A nanobody against the archaeal signal recognition particle 19 kDa protein

A phenylalanine in a loop just beyond the end of a helix marked this site on the archaeal signal recognition particle 19 kDa protein. Nonpolar helix residues lay around it, bordered by loops and charged side chains. The binder was a 114-residue nanobody.

Target sequence: MSDKRVVIWPTYLDKRASRKEGRRVPRRLSVKSPKLDEIRKALEKLGFEPEIESDKAYPRRWWEGGGRITVQNVNSKGELLRAVAMKIKEMRSQ

Starting nanobody: DVQLQESGGGLVQAGGSLRLSCAASGSFLGPILAGWWRQAPGKEREFVARIFVGDPRKLADSVKGRFTISIDSAENTLALQMNRLKPEDTAVYYCFAIDDGFYWGQGTQVTVSS

Modelled complex:
């Protein structure tokens, strides 16, 4: 089995993004302007081993700066994204 | 809303065992991620163990081989079996769960005497 890592772009979690712009989490569960470092910290706090790839850019939002996160493969990327979004909301509330 | 309640904490001698339980109330459905954190005096809250739906369990390196995390789906509870306890394991242990929000329990004190 491949050890391919899951790619997470900030736009996947972004409440300001439409689904066409790349949001993959329901808007009510998403966060405004998620930062790369927030995604990394959230994943670490949930017991994952994320890596930052600073030199990548999301094609449809290249003007917002680069960077994405990779993390060990999981069976449900959708559930992972929701968990990360919820963790960021919790981090921001304190 | 989900409410989480820990139980099973207490005082134990080094080398002993404790089993923590976390019960959920309200409209509890199986969470997508659930686990345990702990906070020792003067330290930041730290990850202990988690279960993520459909994936292997993850434990912090400091507790691997000594702690086991499990779910009893019939009782709708999350458990942390803690063996060969050390004084360094002394902390307030918190369960947490994620589904459509992030939920914490109130914590249970574990004290390991030398």
């Amino acid at each position: 089995m491949s050890d391919k890592r899951v790619v997470i772009w900030p736009t996947y979690l972004d409440k300001r993004a439409s689904r066409k712009e790349g949001r993959r989490v329901p808007r009510r569960l998403s966060v405004k302007s998620p930062k790369l470092d927030e995604i990394r910290k959230a994943l670490e706090k949930l017991g994952f081993e994320p890596e930052i790839e600073s030199d990548k850019a999301y094609p449809r939002r290249w003007w917002e700066g680069g960077g994405r996160i990779t993390v060990q493969n999981v069976n449900s990327k959708g559930e992972l994204l929701r968990a990360v979004a919820m963790k960021i909301k919790e981090m921001r509330s304190q | 809303d989900v409410q989480l309640q820990e139980s099973g904490g207490g005082l134990v001698q080094a080398g002993g065992s404790l089993r923590l339980s976390c019960a959920a109330s309200g409209s509890f459905l199986g969470p997508i991620l659930a686990g345990w954190w702990r906070q020792a005096p003067g330290k930041e809250r730290e990850f202990v163990a988690r279960i993520f739906v459909g994936d292997p369990r993850k434990l912090a390196d400091s507790v691997k081989g000594r702690f086991t995390i499990s779910i009893d789906s019939a009782e709708n509870t999350l458990a942390l079996q803690m063996n060969r306890l050390k004084p360094e394991d002394t902390a307030v242990y918190y369960c947490f769960a994620i589904d459509d929000g992030f939920y914490w329990g109130q914590g249970t004190q574990v004290t390991v005497s030398s």

All structures and outcomes below came from computer predictions of the interface, and none was measured in a laboratory. Residues were numbered sequentially along each chain, without an antibody numbering scheme.

That phenylalanine, target F48, initially met the nanobody's L33 in CDR1 and its R50 and F52 in CDR2. CDR3 lay against the target helix carrying A83, M86, K87 and E90. Each mutant made a single change in the nanobody and was compared with the template, meaning the best design up to that point.

K58→S shortened a CDR2 lysine that formed a salt bridge with target E49. The mutant was predicted to bind more weakly and could not be placed reliably on the target. Serine has neither the charge nor the reach of lysine, so loss of the ion pair was the likely cause.

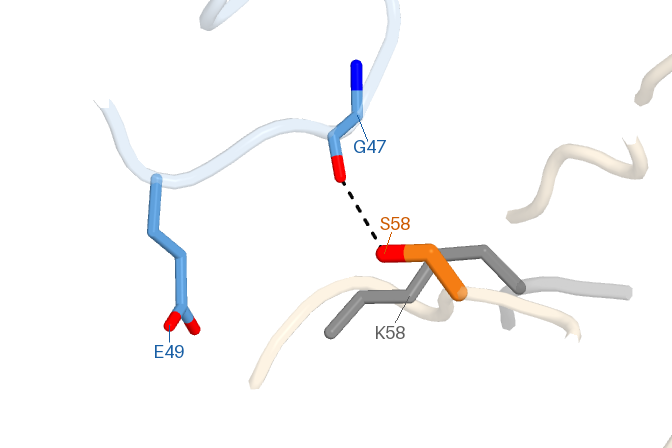
K58→S beside target G47 and E49, with the old side chain in gray, the new one in orange and target residues in blue. Dashes in these pictures mark polar contacts in a single prediction; the text counts only contacts that most of the models share.

G101→L added a branched, nonpolar side chain in CDR3, where glycine had only grazed target M86. Predicted binding weakened, and the position of the nanobody became uncertain. Although leucine can pair well with methionine, the loop may have needed the small size or backbone freedom of glycine.

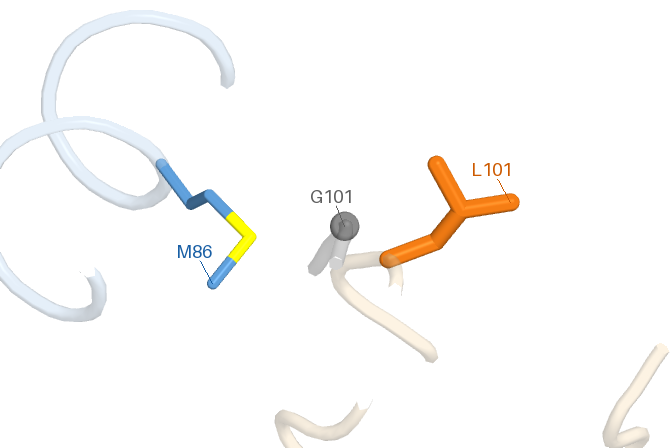
G101→L near target M86.

G101→Y put an aromatic ring at the same glycine, on the fringe of target M86. This mutant was also predicted to bind more weakly, with no dependable binding geometry. The result fitted a restriction on bulk or loop shape.

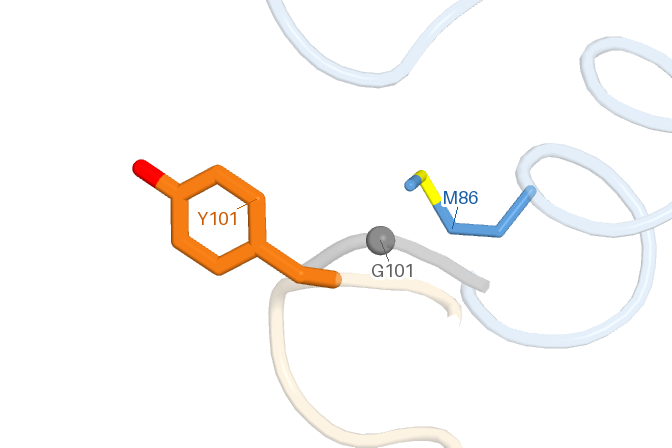
G101→Y shown with target M86.

G54→A added a methyl group to a CDR2 glycine whose backbone hydrogen-bonded to target N75. The prediction was for weaker binding, and it did not settle on a clear complex. Glycine can adopt backbone angles that strain alanine, and the turn facing N75 may have relied on them.

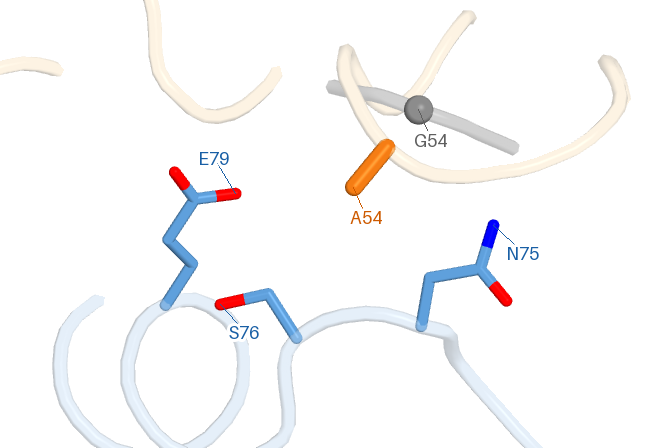
G54→A next to target N75, S76 and E79.

R50→I replaced a CDR2 arginine that hydrogen-bonded to the backbone of target L46 and G47 and rested against F48. The mutant was expected to bind more weakly, and its placement was unreliable. Backbone carbonyls at the end of a helix are good partners for arginine, whereas an isoleucine side chain could offer them no hydrogen bonds.

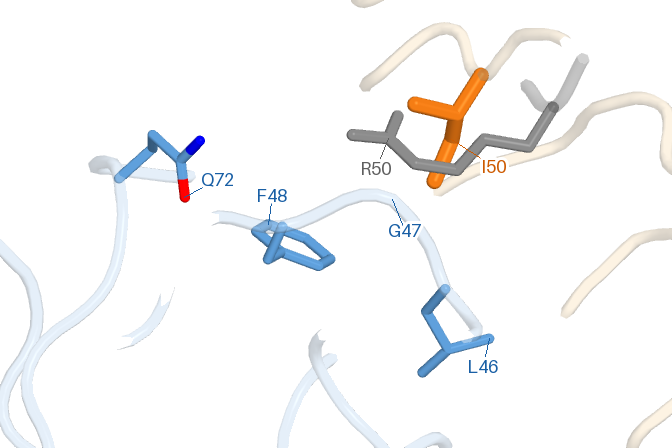
R50→I with target L46, G47, F48 and Q72.

L33→I moved the branch point of a CDR1 side chain that touched target L46 and F48. This mutant was predicted to bind more tightly and became the template. I33 kept L46 and met A83 in place of F48. Elsewhere, nanobody F96 gained contact with target L46, while nanobody R50 lost its hydrogen bond to target G47. A better nonpolar fit around L46 plausibly outweighed that loss.

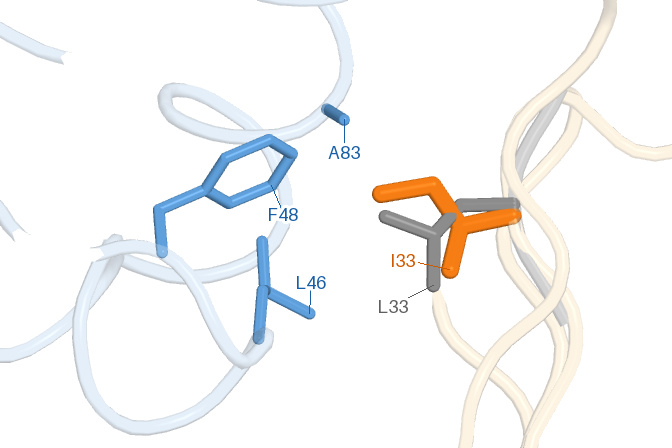
L33→I among target L46, F48 and A83.

D55→T altered a CDR2 aspartate that lay against target V74 and N75 and hydrogen-bonded to the N75 backbone. Binding was predicted to be much weaker, and no trustworthy complex emerged. Aspartate often stabilizes tight turns, and the neutral, beta-branched threonine may have disturbed either the turn or its bond to the target.

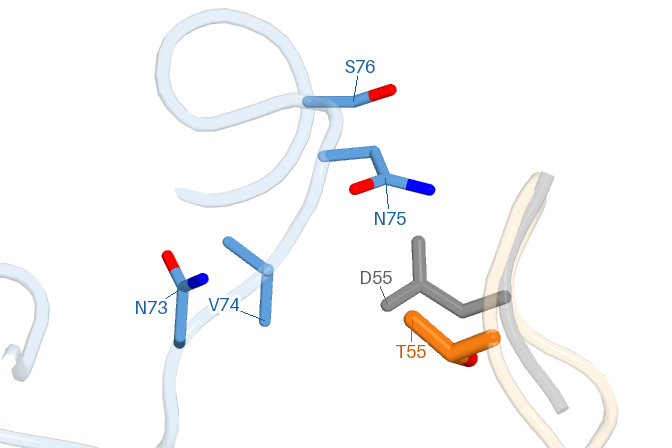
D55→T beside target N73, V74, N75 and S76.

R50→D reversed the charge of the arginine, which in this template bonded to the target L46 backbone and touched F48. The mutant was predicted to bind far more weakly and had no well-defined position. A short carboxylate could not donate hydrogen bonds and was probably unwelcome near backbone carbonyls.

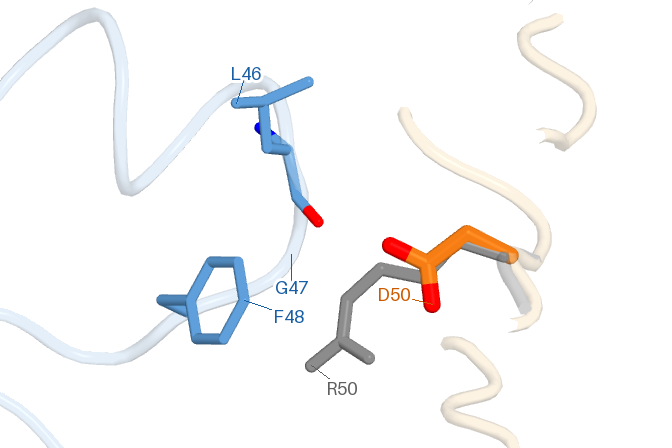
R50→D laid onto the template's pose, with target L46, G47 and F48.

G101→R introduced a long, charged side chain at the CDR3 glycine that skimmed target M86. Weaker binding was predicted. R101 made only the same marginal contact, and nanobody I33 lost touch with target A83. As leucine and tyrosine had also fared worse, the position seemed to favor glycine itself over any of these larger residues.

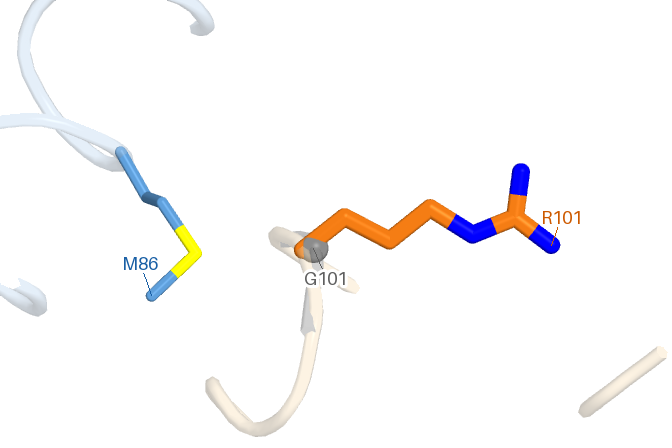
G101→R alongside target M86.

R50→Q substituted a neutral amide for the arginine contacting the target L46 backbone and F48 ring. Predicted binding fell sharply, and the complex could not be modelled with confidence. Glutamine can donate hydrogen bonds, so that ability alone appeared insufficient without the length or charge of arginine.

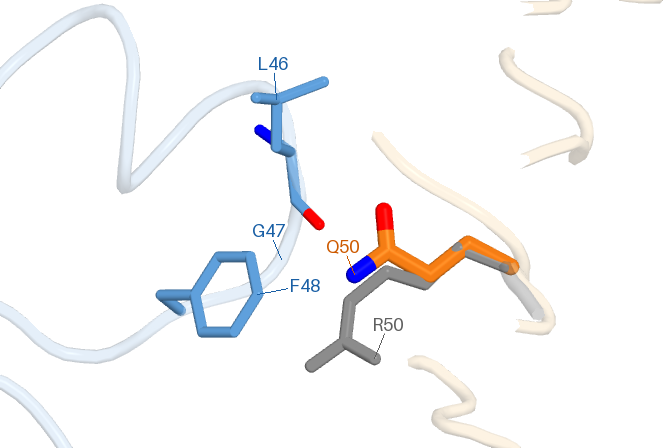
R50→Q superimposed on the template's pose, near target L46, G47 and F48.

R50→T placed a small hydroxyl-bearing residue where arginine reached target L46 and F48. It too was predicted to bind much more weakly, leaving the nanobody's orientation in doubt. Threonine was probably too short to reach the backbone or cover the ring.

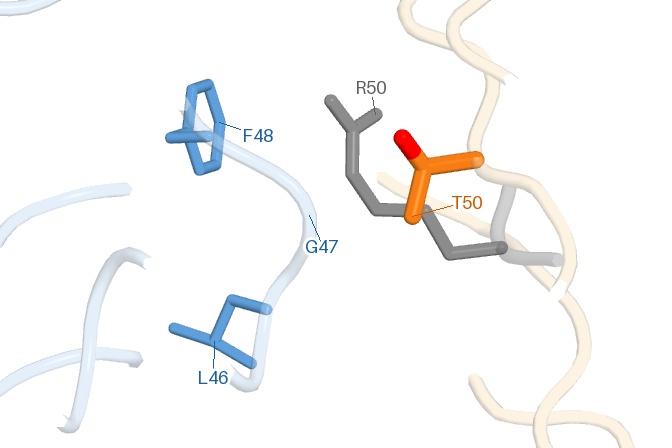
R50→T facing target L46, G47 and F48.

P56→Q replaced a CDR2 proline that had no consistent contact with the target. The mutant was predicted to bind more tightly and was carried forward, together with I33. Q56 hydrogen-bonded to the backbone of target N73 and N75 and lay against N75. Nanobody I33 shifted from target A83 back to F48, nanobody R50 regained its bond to target G47, and nanobody K58 also reached G47. In exchange, nanobody G54 lost its bond to target N75, and nanobody D55 left target V74. The new amide probably anchored CDR2 to exposed target backbone, although release of the proline constraint may also have helped.

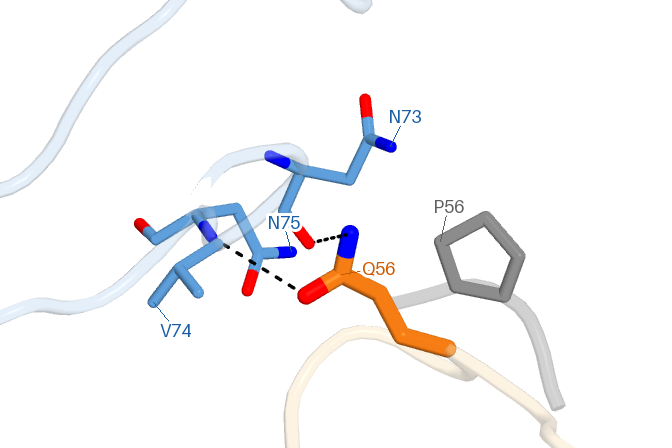
P56→Q beside target N73, V74 and N75.

D100→N removed the charge from a CDR3 aspartate that formed a salt bridge with target R28. Tighter binding was predicted, and this mutant became the template, retaining I33 and Q56. N100 lacked the salt bridge and only brushed target L29 and M86. The contacts did not explain the gain, though a neutral amide may have been easier to accommodate than a charge beside these nonpolar residues.

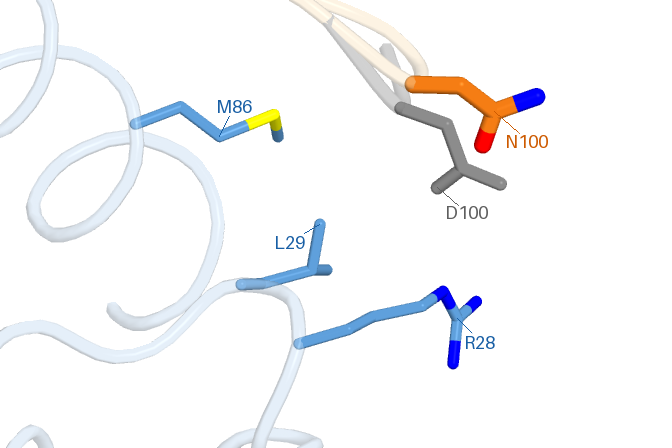
D100→N with target R28, L29 and M86.

G30→S added a small polar side chain to a CDR1 glycine that made no lasting contact with the target. Predicted binding was essentially unchanged, and the template was kept. S30 also stayed clear of the target, consistent with a position outside the interface.

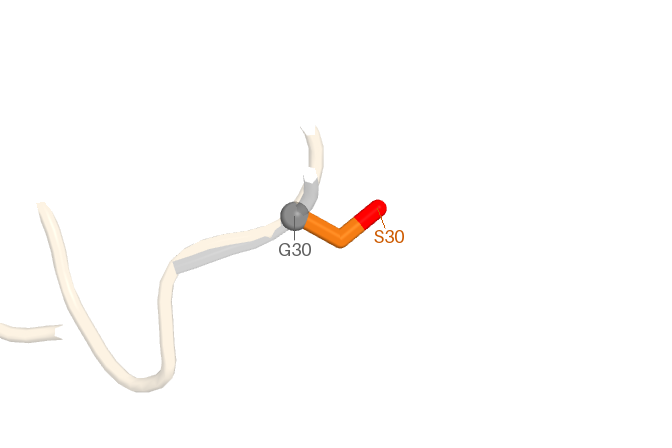
G30→S, with no target residue close enough to be drawn.

I32→Q made polar a CDR1 side chain that rested against target E79. The mutant was predicted to bind much more weakly. Q32 formed a hydrogen bond with E79, while nanobody R50 lost its close packing against target G47. The new bond, which would have to compete with water, apparently did not repay the loss of isoleucine's nonpolar shape.

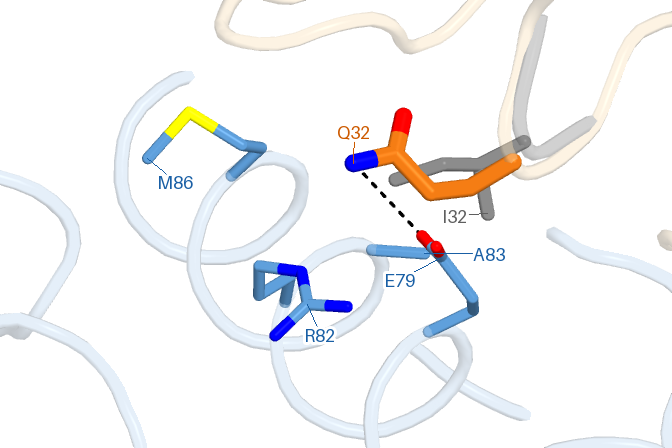
I32→Q near target E79, R82, A83 and M86.

R50→L exchanged the arginine, now bonded to the target L46 and G47 backbone and lying against G47 and F48, for leucine. Far weaker binding was predicted, without a credible placement. Leucine might have suited the ring but could not bond to the backbone. Every substitution tried here thus pointed to a need for arginine's combination of reach, charge and hydrogen-bond donors.

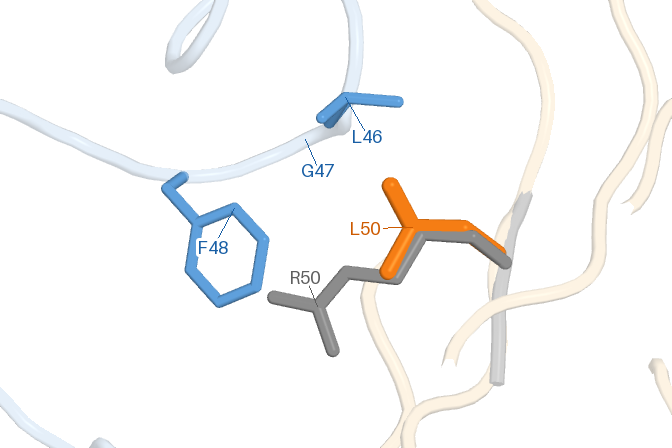
R50→L overlaid on the template's pose, with target L46, G47 and F48.

N100→L made nonpolar the CDR3 asparagine that lightly touched target L29 and M86. This mutant was expected to bind more weakly. L100 retained only a glancing contact with M86, although nanobody G54 recovered its backbone bond to target N75. The contacts offered no clear cause. Since asparagine had outperformed both aspartate and leucine, the position may have preferred a neutral but polar residue.

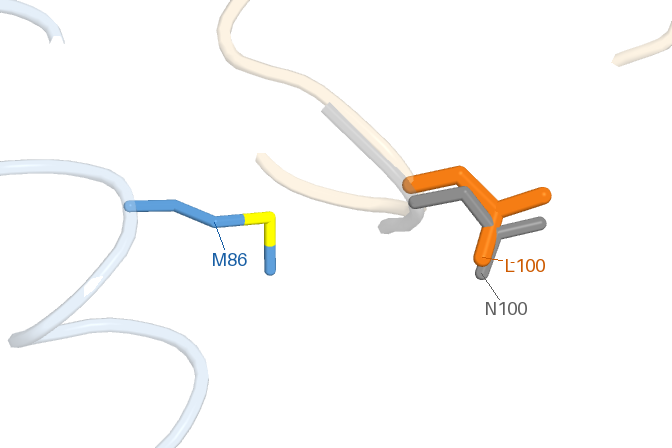
N100→L next to target M86.

F52→V removed the CDR2 ring that nestled among target F48, V74, E79 and L80. Binding was predicted to weaken greatly, and the nanobody could no longer be positioned with assurance. Valine was probably too small to fill this largely nonpolar space.

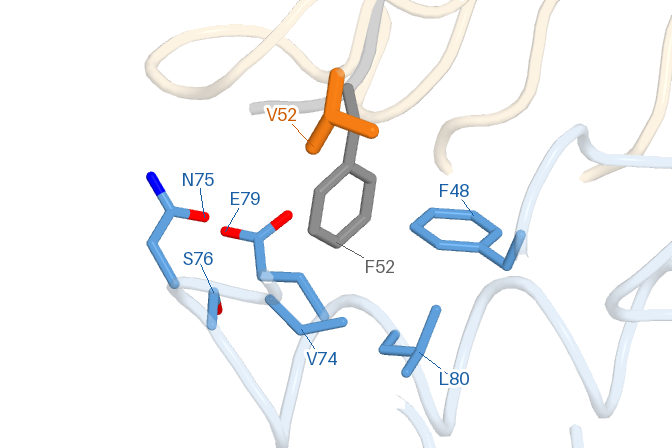
F52→V laid onto the template's pose, among target F48, V74, N75, S76, E79 and L80.

V53→P altered a CDR2 valine that touched target E79 and hydrogen-bonded through its backbone to target N75. The mutant was predicted to bind much more weakly. P53 still touched E79, but the bond to N75 disappeared, as did the packing of nanobody R50 against target G47. Proline lacks a backbone NH and restricts loop shape, either of which could account for the loss.

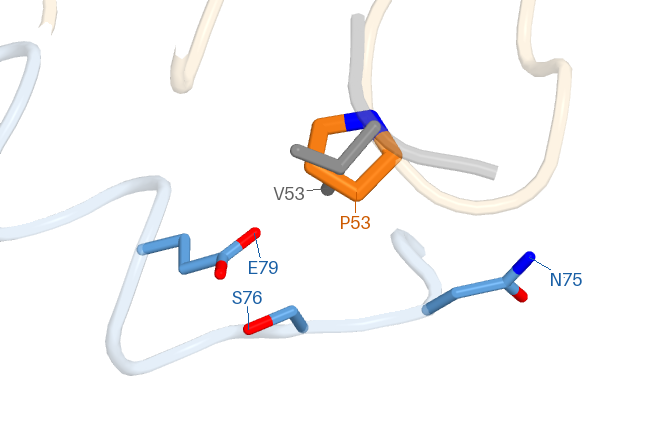
V53→P beside target N75, S76 and E79.

The best design overall carried L33→I/P56→Q/D100→N. It was predicted to bind much more tightly than the starting nanobody, although confidence in its modelled interface was only moderate.

Final nanobody: DVQLQESGGGLVQAGGSLRLSCAASGSFLGPIIAGWWRQAPGKEREFVARIFVGDQRKLADSVKGRFTISIDSAENTLALQMNRLKPEDTAVYYCFAIDNGFYWGQGTQVTVSS

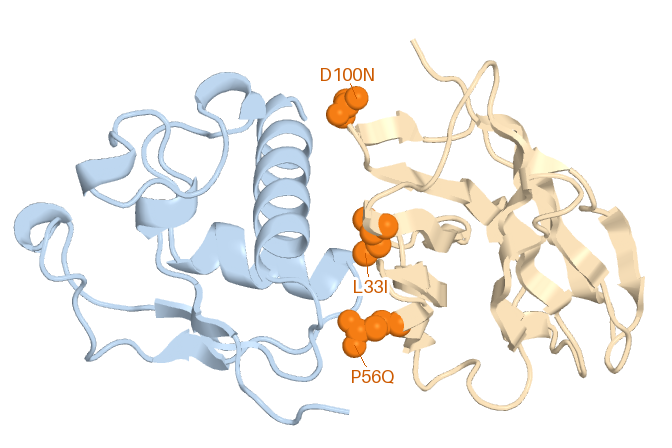
The whole final complex, with the target in pale blue, the binder in pale orange and side chains that differ from the start as orange spheres.

The predictions favored a binder that covered the nonpolar patch around target L46 and F48 while hydrogen-bonding to the exposed backbone nearby. The patch suited a large aromatic residue at nanobody position 52 and isoleucine at 33, with a nonpolar residue at 32 against target E79. The backbone contacts called for arginine at 50, facing target L46 and G47, and glutamine at 56, facing target N73 and N75. They were supported by a non-proline backbone at 53 and by lysine at 58 opposite target E49. Nanobody W37, F47, F96, I98, F102 and W104 completed the interface, but were not varied.

At the nanobody's margins, the predictions favored glycine at 54 and 101, aspartate over threonine at 55, and a neutral amide at 100. The changes to avoid were replacing R50, shrinking F52, making position 32 polar, putting proline at 53 and adding bulk at G54 or G101. A polar contact was no guide on its own, since predicted binding weakened when Q32 gained a hydrogen bond and tightened when N100 gave up a salt bridge.